Shaping a helical minibinder against a YhgA-like domain

Oily side chains must fit closely to exclude water, while nearby charged groups need either water or a polar partner. A binder faces both demands at this site on a putative transposase, a YhgA-like domain-containing protein from Cyanophyceae, where aromatic and aliphatic residues lie among polar ones. All structures here, and all judgments of whether a change strengthens or weakens binding, are computed rather than measured.

The target sequence is: MVLIINSLNTVMYDNICKFLAENFSDDLATWLLGKPITLTKMEPKEFFVEPIRPDAVILLQSDKLILHVEFQTLPEEEIPFRVTDYRLRGYRLHPDKPMYQVVIYLKKVTSKKDLKLVKQTKFTLENTVHRFNVIRL

The starting binder, 76 residues long, is: NEEEENEGMTMAELEARLERLKAKLDSVLDRMAAVEENPGAPGAVEKMEALVEEFIQTLKRIIRVEIRMRRIKAAQ

Folding the sequences together gives this model.
């Protein structure tokens, strides 16, 4: 497989991981969901709200569920918010479908700030808590 | 196929393979970052293309080892 590299930056990692997830989805589903589920790509525009990072977001679905995956080389403080926002968008579009959300950190982190960030598994507001899964490779 | 590569391996063997694959992934990511520091250097595009392929194959292999390990745990 050959990818044309237009920029050697963090956008490159997002594009590679999205391509892999969309073309390796059978094993991805088995790994993340525990069983072989046929998944197909969702376009972020289907959520009827201006997408956050539409080129980087990975959304897959079956008749029964939605899978949202975030591949990251470095943690970001905004990840819990972004995950929660997409959970609400998924609910708006398919209120009866469960949505499974996983953040996958591809690279070991070393700083105390980053170590704290990669351990976050929830987003908290005054009257709201949203939980999501984290895998650290 | 790559799923067959893991067939018949013990949990201890799979854990060792996973550790080696994770170390390889970390190395590939470091080398990709190094190429990004000098994107105009001769051969940077070709080197990055090879590293991208290595990244993809390493991540696929990690996923398949993880799947096999979970199947073994589920059978215990």
């Amino acid at each position: 497989m050959v990818l044309i590299i237009n920029s050697l930056n963090t956008v490159m990692y997002d594009n590679i991981c999205k391509f892999l997830a969309e073309n390796f989805s059978d094993d991805l589903a088995t790994w993340l969901l525990g069983k072989p589920i046929t998944l197909t790509k969702m376009e972020p525009k289907e959520f009827f709200v201006e997408p956050i990072r539409p080129d980087a977001v990975i959304l897959l679905q079956s008749d029964k569920l939605i899978l949202h995956v975030e591949f990251q080389t470095l943690p970001e403080e905004e990840i819990p918010f972004r995950v929660t926002d997409y959970r609400l968008r998924g609910y708006r579009l398919h209120p009866d479908k469960p949505m499974y959300q996983v953040v996958i950190y591809l690279k070991k982190v070393t700083s105390k700030k980053d170590l704290k960030l990669v351990k976050q598994t929830k987003f908290t507001l005054e009257n709201t808590v949203h939980r999501f899964n984290v895998i650290r490779l | 196929n790559e799923e067959e590569e893991n067939e018949g391996m013990t949990m201890a063997e799979l854990e060792a393979r996973l550790e080696r694959l994770k170390a390889k992934l970390d190395s590939v990511l470091d080398r990709m970052a190094a190429v990004e520091e000098n994107p105009g250097a001769p051969g940077a595009v070709e080197k990055m293309e090879a590293l991208v392929e290595e990244f993809i194959q390493t991540l696929k292999r990690i996923i398949r080892v993880e799947i096999r390990m979970r199947r073994i745990k589920a059978a215990q």

Substitutions are always in the binder, and each mutant is made from, and compared with, the best design so far.

Ile63Met changes the third helix of the starting design, which has no reliable placement on the target and so no contacts to assign. The modelled interaction gets weaker. The mutant cannot be placed either, leaving no structural explanation, and Ile63 stays.

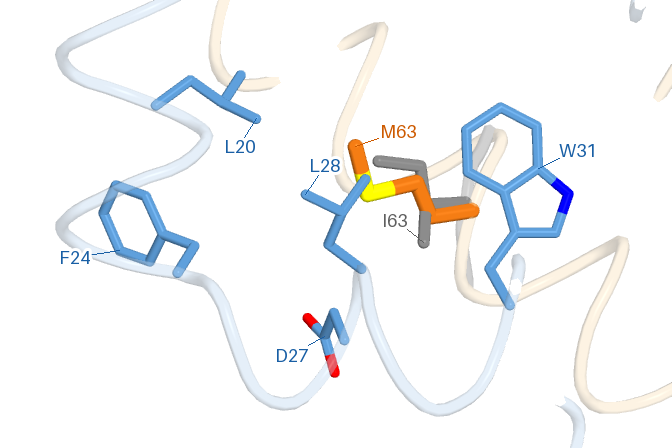
Ile63Met is shown near target Phe24, Asp27 and Trp31, with the old side chain gray, the new one orange and target residues blue. Throughout, dashed lines are the polar contacts of just the one model drawn; only those that persist from model to model count as bonds in the text.

Ile67Leu alters another third-helix residue with no assignable contacts. The modelled interaction becomes much stronger, and the substitution is carried forward. The binder now has a defined position, with Leu67 against target Asp27, Thr30 and Trp31. Leucine branches farther from the backbone than isoleucine, which may suit both the helix and the shape of this patch.

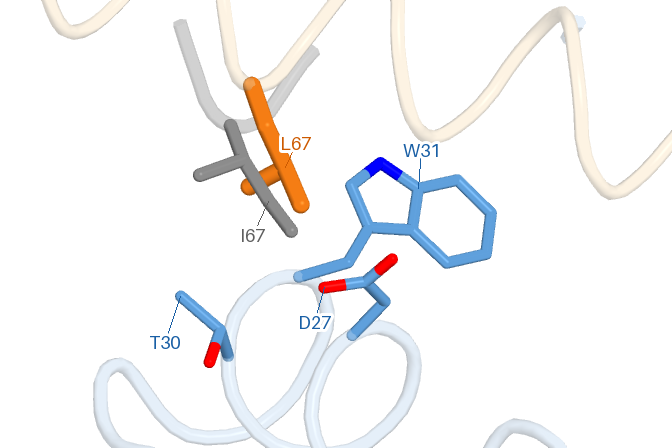
Ile67Leu is shown with target Asp27, Thr30 and Trp31.

Leu29Ala/Ala44Arg/Arg70Leu spans the interface. Second-helix Leu29 rests on target Thr73, Leu106 and Lys107. In the third helix, Ala44 grazes target Leu8, while Arg70 lies against target Trp31 and hydrogen-bonds to its backbone. The result is a much weaker modelled interaction, with no dependable placement. Lost packing, a lost hydrogen bond or crowding by the new arginine could each contribute.

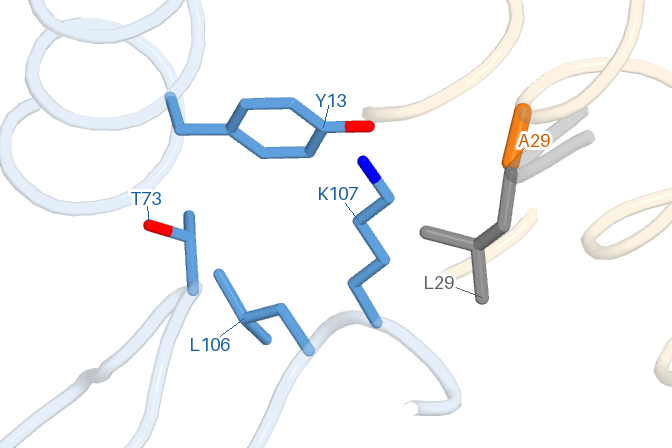
Leu29Ala is shown with target Thr73, Leu106 and Lys107.

Val52Thr replaces a third-helix valine that sits against target Met12 and Asn15. The modelled interaction weakens. Threonine only brushes those residues, and binder contacts with target Ile5, Leu8 and Val11 disappear, although Ile63 reaches target Asp27. The two side chains have similar shapes, so the likely cost is placing a hydroxyl where a methyl group packed.

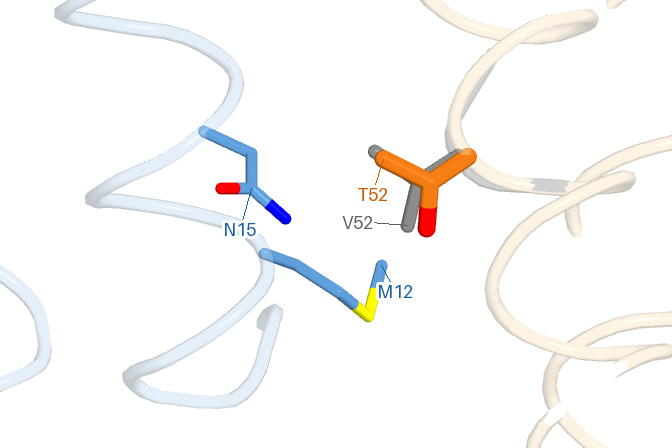
Val52Thr is shown with target Met12 and Asn15.

In Glu49Leu/Glu66Met/Leu67Gln, all on the third helix, Glu49 starts against target Val11, Glu66 hydrogen-bonds to target Trp31, and Leu67 covers target Asp27, Thr30 and Trp31. This mutant has a weaker modelled interaction and loses its defined position. A polar glutamine may be a poor replacement for the packed leucine, but its effect is not isolated.

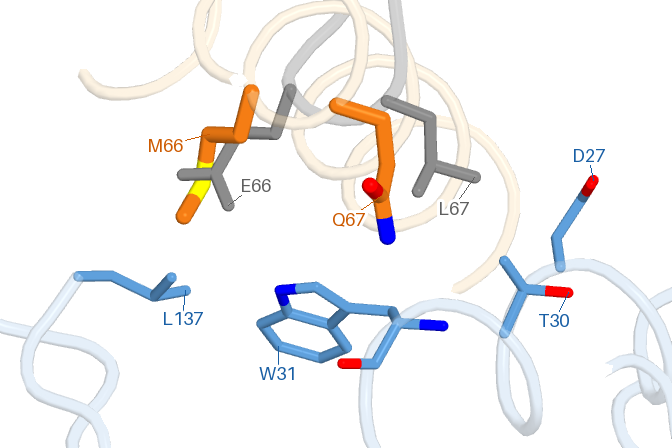
Leu67Gln and Glu66Met are shown with target Asp27, Thr30, Trp31 and Leu137.

Ile63Tyr puts a ring where isoleucine now meets target Phe24 and Trp31. The modelled interaction gets much weaker, and the binder's placement becomes uncertain. Aromatic neighbors do not guarantee room for another ring, and tyrosine probably has the wrong shape for this space.

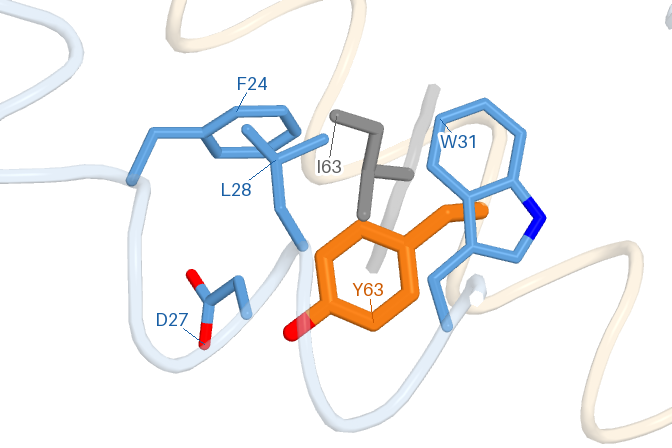
Ile63Tyr is shown with target Phe24, Asp27, Leu28 and Trp31.

Glu36Arg/Leu59Phe/Glu66Val changes a second-helix glutamate that skims target Asn9 and Met12, a third-helix leucine on target Phe71, and the glutamate bonded to target Trp31. The modelled interaction strengthens, and all three are kept. Arg36 hydrogen-bonds to target Asn9, Phe59 reaches target Phe24, Trp31 and Phe71, and Val66 hardly meets that tryptophan. Binder Lys22 loses its packing on target Leu137, and Asp26 its salt bridge to target Lys107. Filling the aromatic cluster plausibly outweighs these losses, though no substitution can be credited alone.

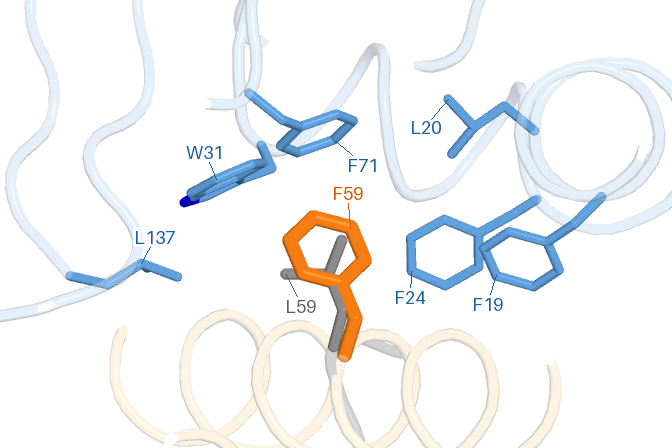
Leu59Phe is shown among target residues including Phe24, Trp31 and Phe71.

Lys60Arg exchanges a third-helix lysine lying on target Phe19 and Phe24 for another positive residue. The modelled interaction is much weaker, with no reliable placement. Since the charge is unchanged, the broad guanidinium group may be hard to accommodate beside these rings.

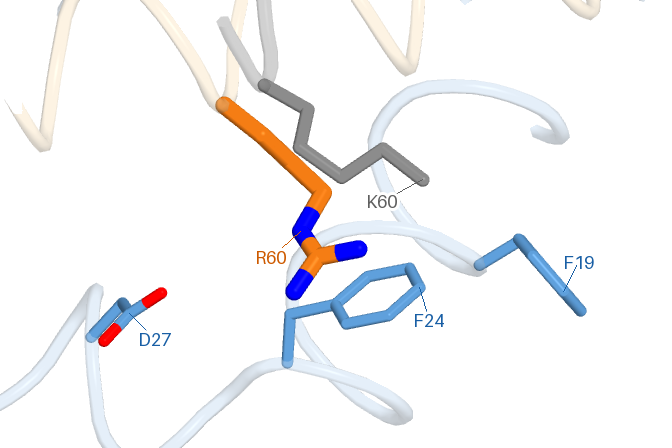
Lys60Arg is shown with target Phe19, Phe24 and Asp27.

Ile56Met acts one helical turn away, where isoleucine touches target Asn15, Ile16 and Phe19. A weaker modelled interaction follows. Methionine trades target Asn15 for Leu20, and binder Phe55, Gln57 and Phe59 gain contacts with target Phe71, Phe19 and Leu137, respectively. However, binder Arg36 loses its hydrogen bond, Val45 leaves target Leu8, and Phe55 leaves target Ile16. Methionine's flexibility may make it costlier to hold in place.

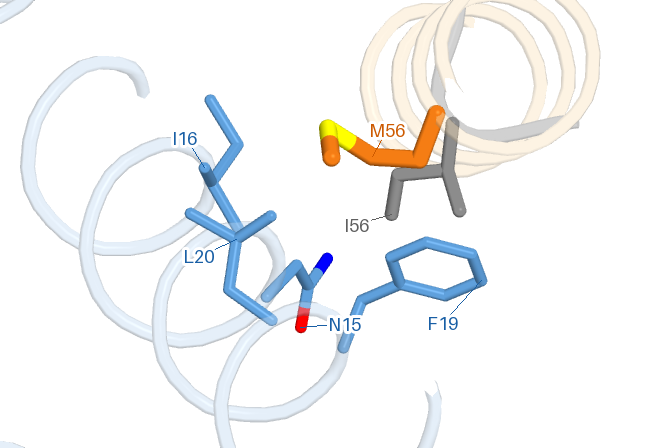
Ile56Met is shown with target Asn15, Ile16, Phe19 and Leu20.

Pro39Lys/Ala44Arg/Glu49Pro involves a loop proline on target Met1, Ile4 and Ile5, the alanine grazing target Leu8, and the glutamate on target Val11. The modelled interaction weakens greatly. Lys39 and Arg44 make only glancing contact, and Pro49 makes none that persists. Binder Asp26 regains its salt bridge, but Arg36 loses its hydrogen bond and Ile56 leaves target Asn15. Removing proline may loosen the loop, while adding it may distort the helix.

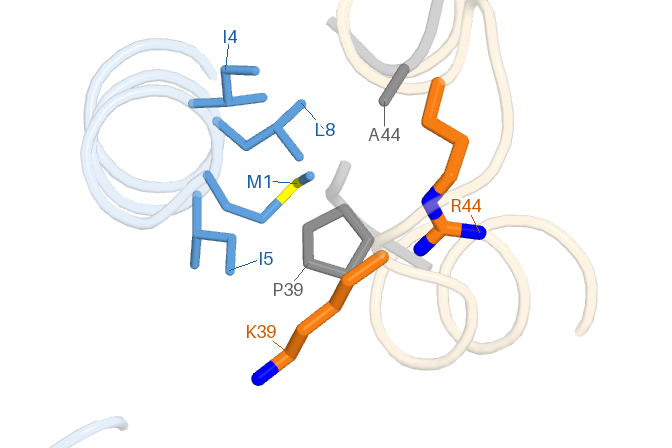
Pro39Lys and Ala44Arg are shown with target Met1, Ile4, Ile5 and Leu8.

Asp26Glu/Leu29Phe/Phe55Tyr enlarges three residues around target Leu106. Asp26 lightly touches it and target Lys107, Leu29 packs against both and target Thr73, and Phe55 spans target Leu106 and Ile16. The modelled interaction becomes much weaker, and no clear pose remains. Crowding or burial of the tyrosine hydroxyl could be responsible.

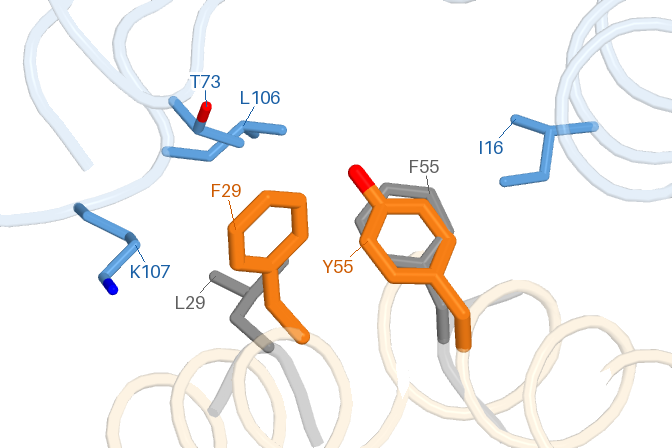
Leu29Phe and Phe55Tyr are shown with target Ile16, Thr73, Leu106 and Lys107.

Ile56Leu returns to the isoleucine on target Asn15, Ile16 and Phe19. The modelled interaction gets stronger, so this becomes the best design so far. Leucine keeps target Ile16 and Phe19, and binder Phe55, Gln57 and Phe59 gain the same contacts as with methionine. Arg36 again loses its hydrogen bond, and Pro39 leaves target Met1 and Ile4. The shared gains cannot explain the opposite outcomes; perhaps leucine helps by favoring a helix more than isoleucine while being less flexible than methionine.

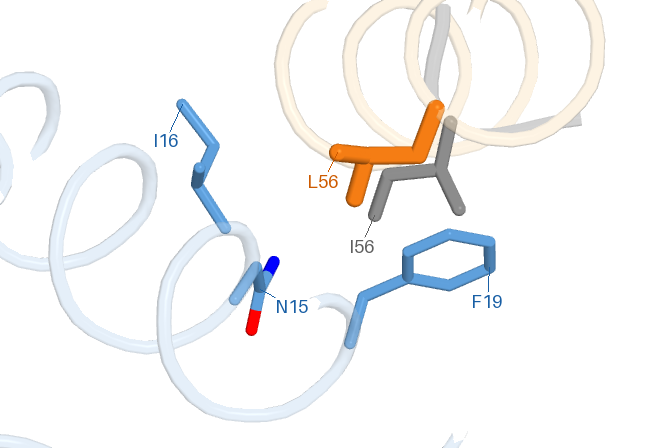
Ile56Leu is shown with target Asn15, Ile16 and Phe19.

Lys22Ser shortens a second-helix residue that now just brushes target Leu137. The modelled interaction turns out much weaker. Serine has no lasting target contact, but so small a loss does not explain so large an effect. Its lower preference for helices may matter.

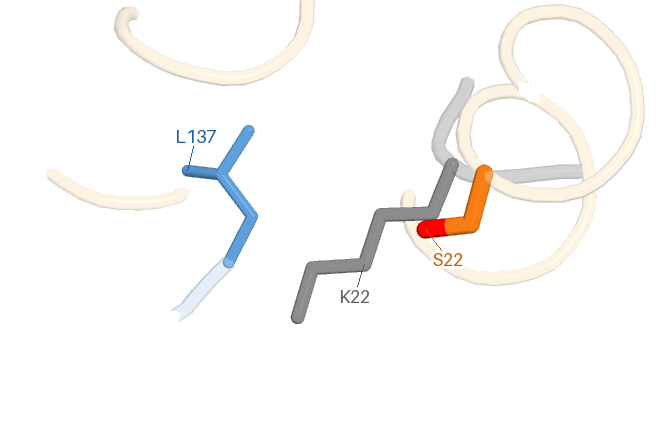
Lys22Ser is shown with target Leu137.

Lys60Ala trims the lysine on target Phe19 and Phe24 to a methyl group. This strengthens the modelled interaction and is retained. Alanine still touches both rings, and binder Arg64 now also rests on target Phe24. Together with the arginine mutant, this suggests that a small residue lets the helix settle against the rings.

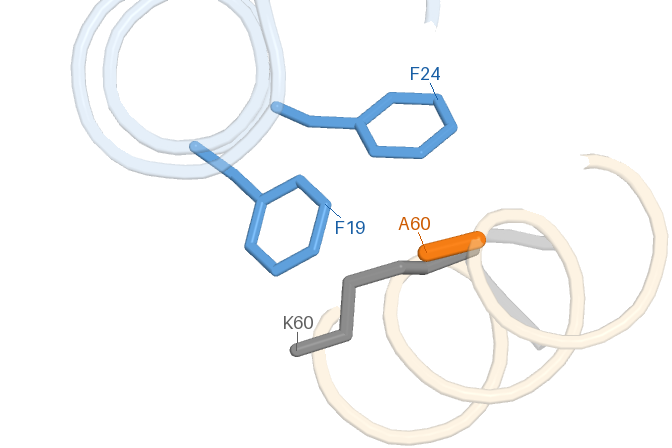
Lys60Ala is shown with target Phe19 and Phe24.

Phe55Met/Leu56Tyr/Ala60Met reworks the middle of the third helix, where Phe55 meets target Phe71 and Leu106, Leu56 meets target Ile16 and Phe19, and Ala60 meets target Phe19 and Phe24. The modelled interaction gets much weaker. Met55 shifts to target Ile16, Tyr56 to target Phe19, Leu20 and Asn23, and Met60 to target Leu28. Despite some new contacts elsewhere, binder Phe59 and Ile63 both lose target Phe24, suggesting that the combined changes displace the helix.

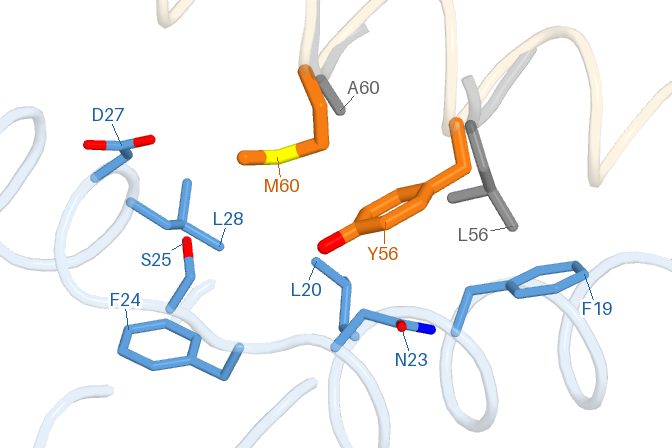
Leu56Tyr and Ala60Met are shown with target residues including Phe19, Leu20, Asn23, Phe24 and Leu28.

Ile63Ala shrinks the side chain against target Phe24 and Trp31. The modelled interaction is far weaker, and the binder cannot be placed reliably. Alanine probably leaves a gap that isoleucine fills.

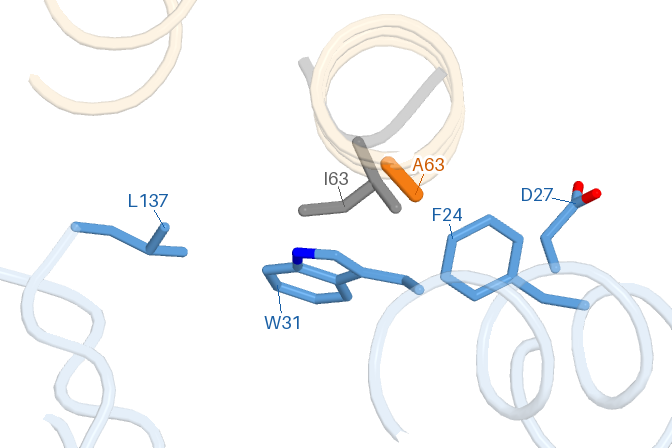
Ile63Ala is shown with target Phe24, Asp27, Trp31 and Leu137.

Leu29Tyr/Pro39Ala/Phe55Tyr replaces the leucine on target Thr73, Leu106 and Lys107, the proline on target Ile5, and the phenylalanine on target Phe71 and Leu106. The modelled interaction weakens sharply, leaving no defined pose. As before, a ring at binder position 29 accompanies Tyr55, so either may fit poorly, and the loop change could contribute.

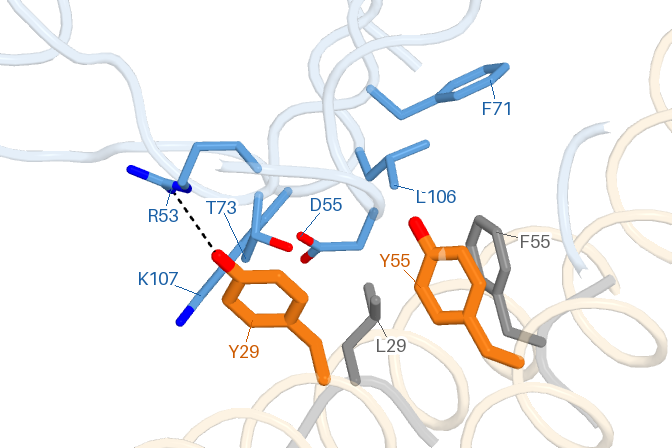
Leu29Tyr and Phe55Tyr are shown with target residues including Phe71, Thr73, Leu106 and Lys107.

Ile63Leu moves the branch point of the residue on target Phe24 and Trp31. The modelled interaction becomes much weaker. Leucine keeps target Trp31 but exchanges Phe24 for Asp27, and binder Val52 loses target Ile16. With size unchanged, isoleucine's particular shape appears to matter.

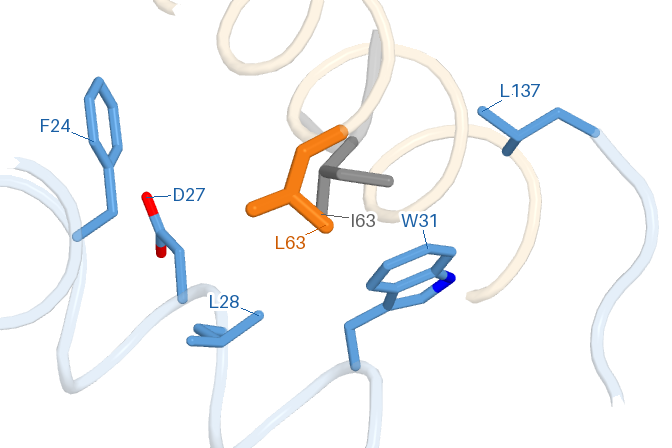
Ile63Leu is shown with target residues including Phe24, Asp27 and Trp31.

The best design overall carries Glu36Arg/Ile56Leu/Leu59Phe/Lys60Ala/Glu66Val/Ile67Leu. Its modelled interaction is much stronger than that of the starting design, and its interface is confidently predicted.

Its sequence is: NEEEENEGMTMAELEARLERLKAKLDSVLDRMAAVRENPGAPGAVEKMEALVEEFLQTFARIIRVVLRMRRIKAAQ

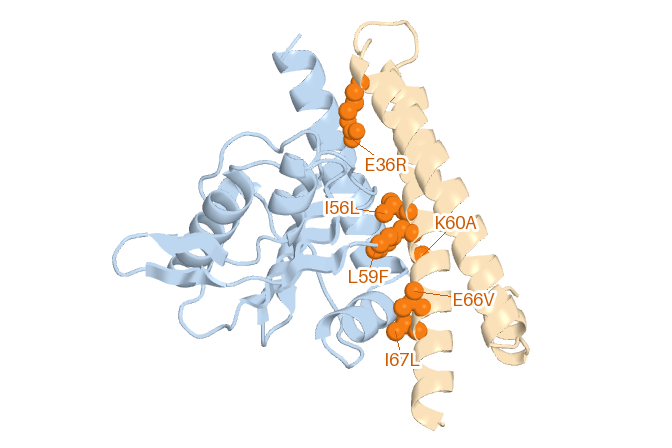
The final complex is shown with the target pale blue, the binder pale orange and the side chains that differ from the start as orange spheres.

The predictions favor a closely fitted nonpolar face on the binder's third helix. At its center, Phe59 joins target Phe24, Trp31, Phe71 and Leu137, Ile63 spans target Phe24 and Trp31, and a small Ala60 lies against target Phe19 and Phe24. Branching must be chosen by position: leucine is preferred at binder positions 56 and 67, but isoleucine at 63. Binder Met48, Val52 and Phe55 extend this face, with Leu29 adding packing from the second helix. At the edges, binder Asp30 and Arg64 form salt bridges with target Lys107 and Asp27, respectively, and Arg70 hydrogen-bonds to the backbone of target Trp31.

In the binder, the predictions argue against replacing Ile63, and against arginine at 60, methionine at 56, threonine at 52 and serine at 22. Rings at 29, tyrosine at 55 or 56, glutamine at 67 and proline at 49 also look unfavorable, though that evidence comes only from combined substitutions.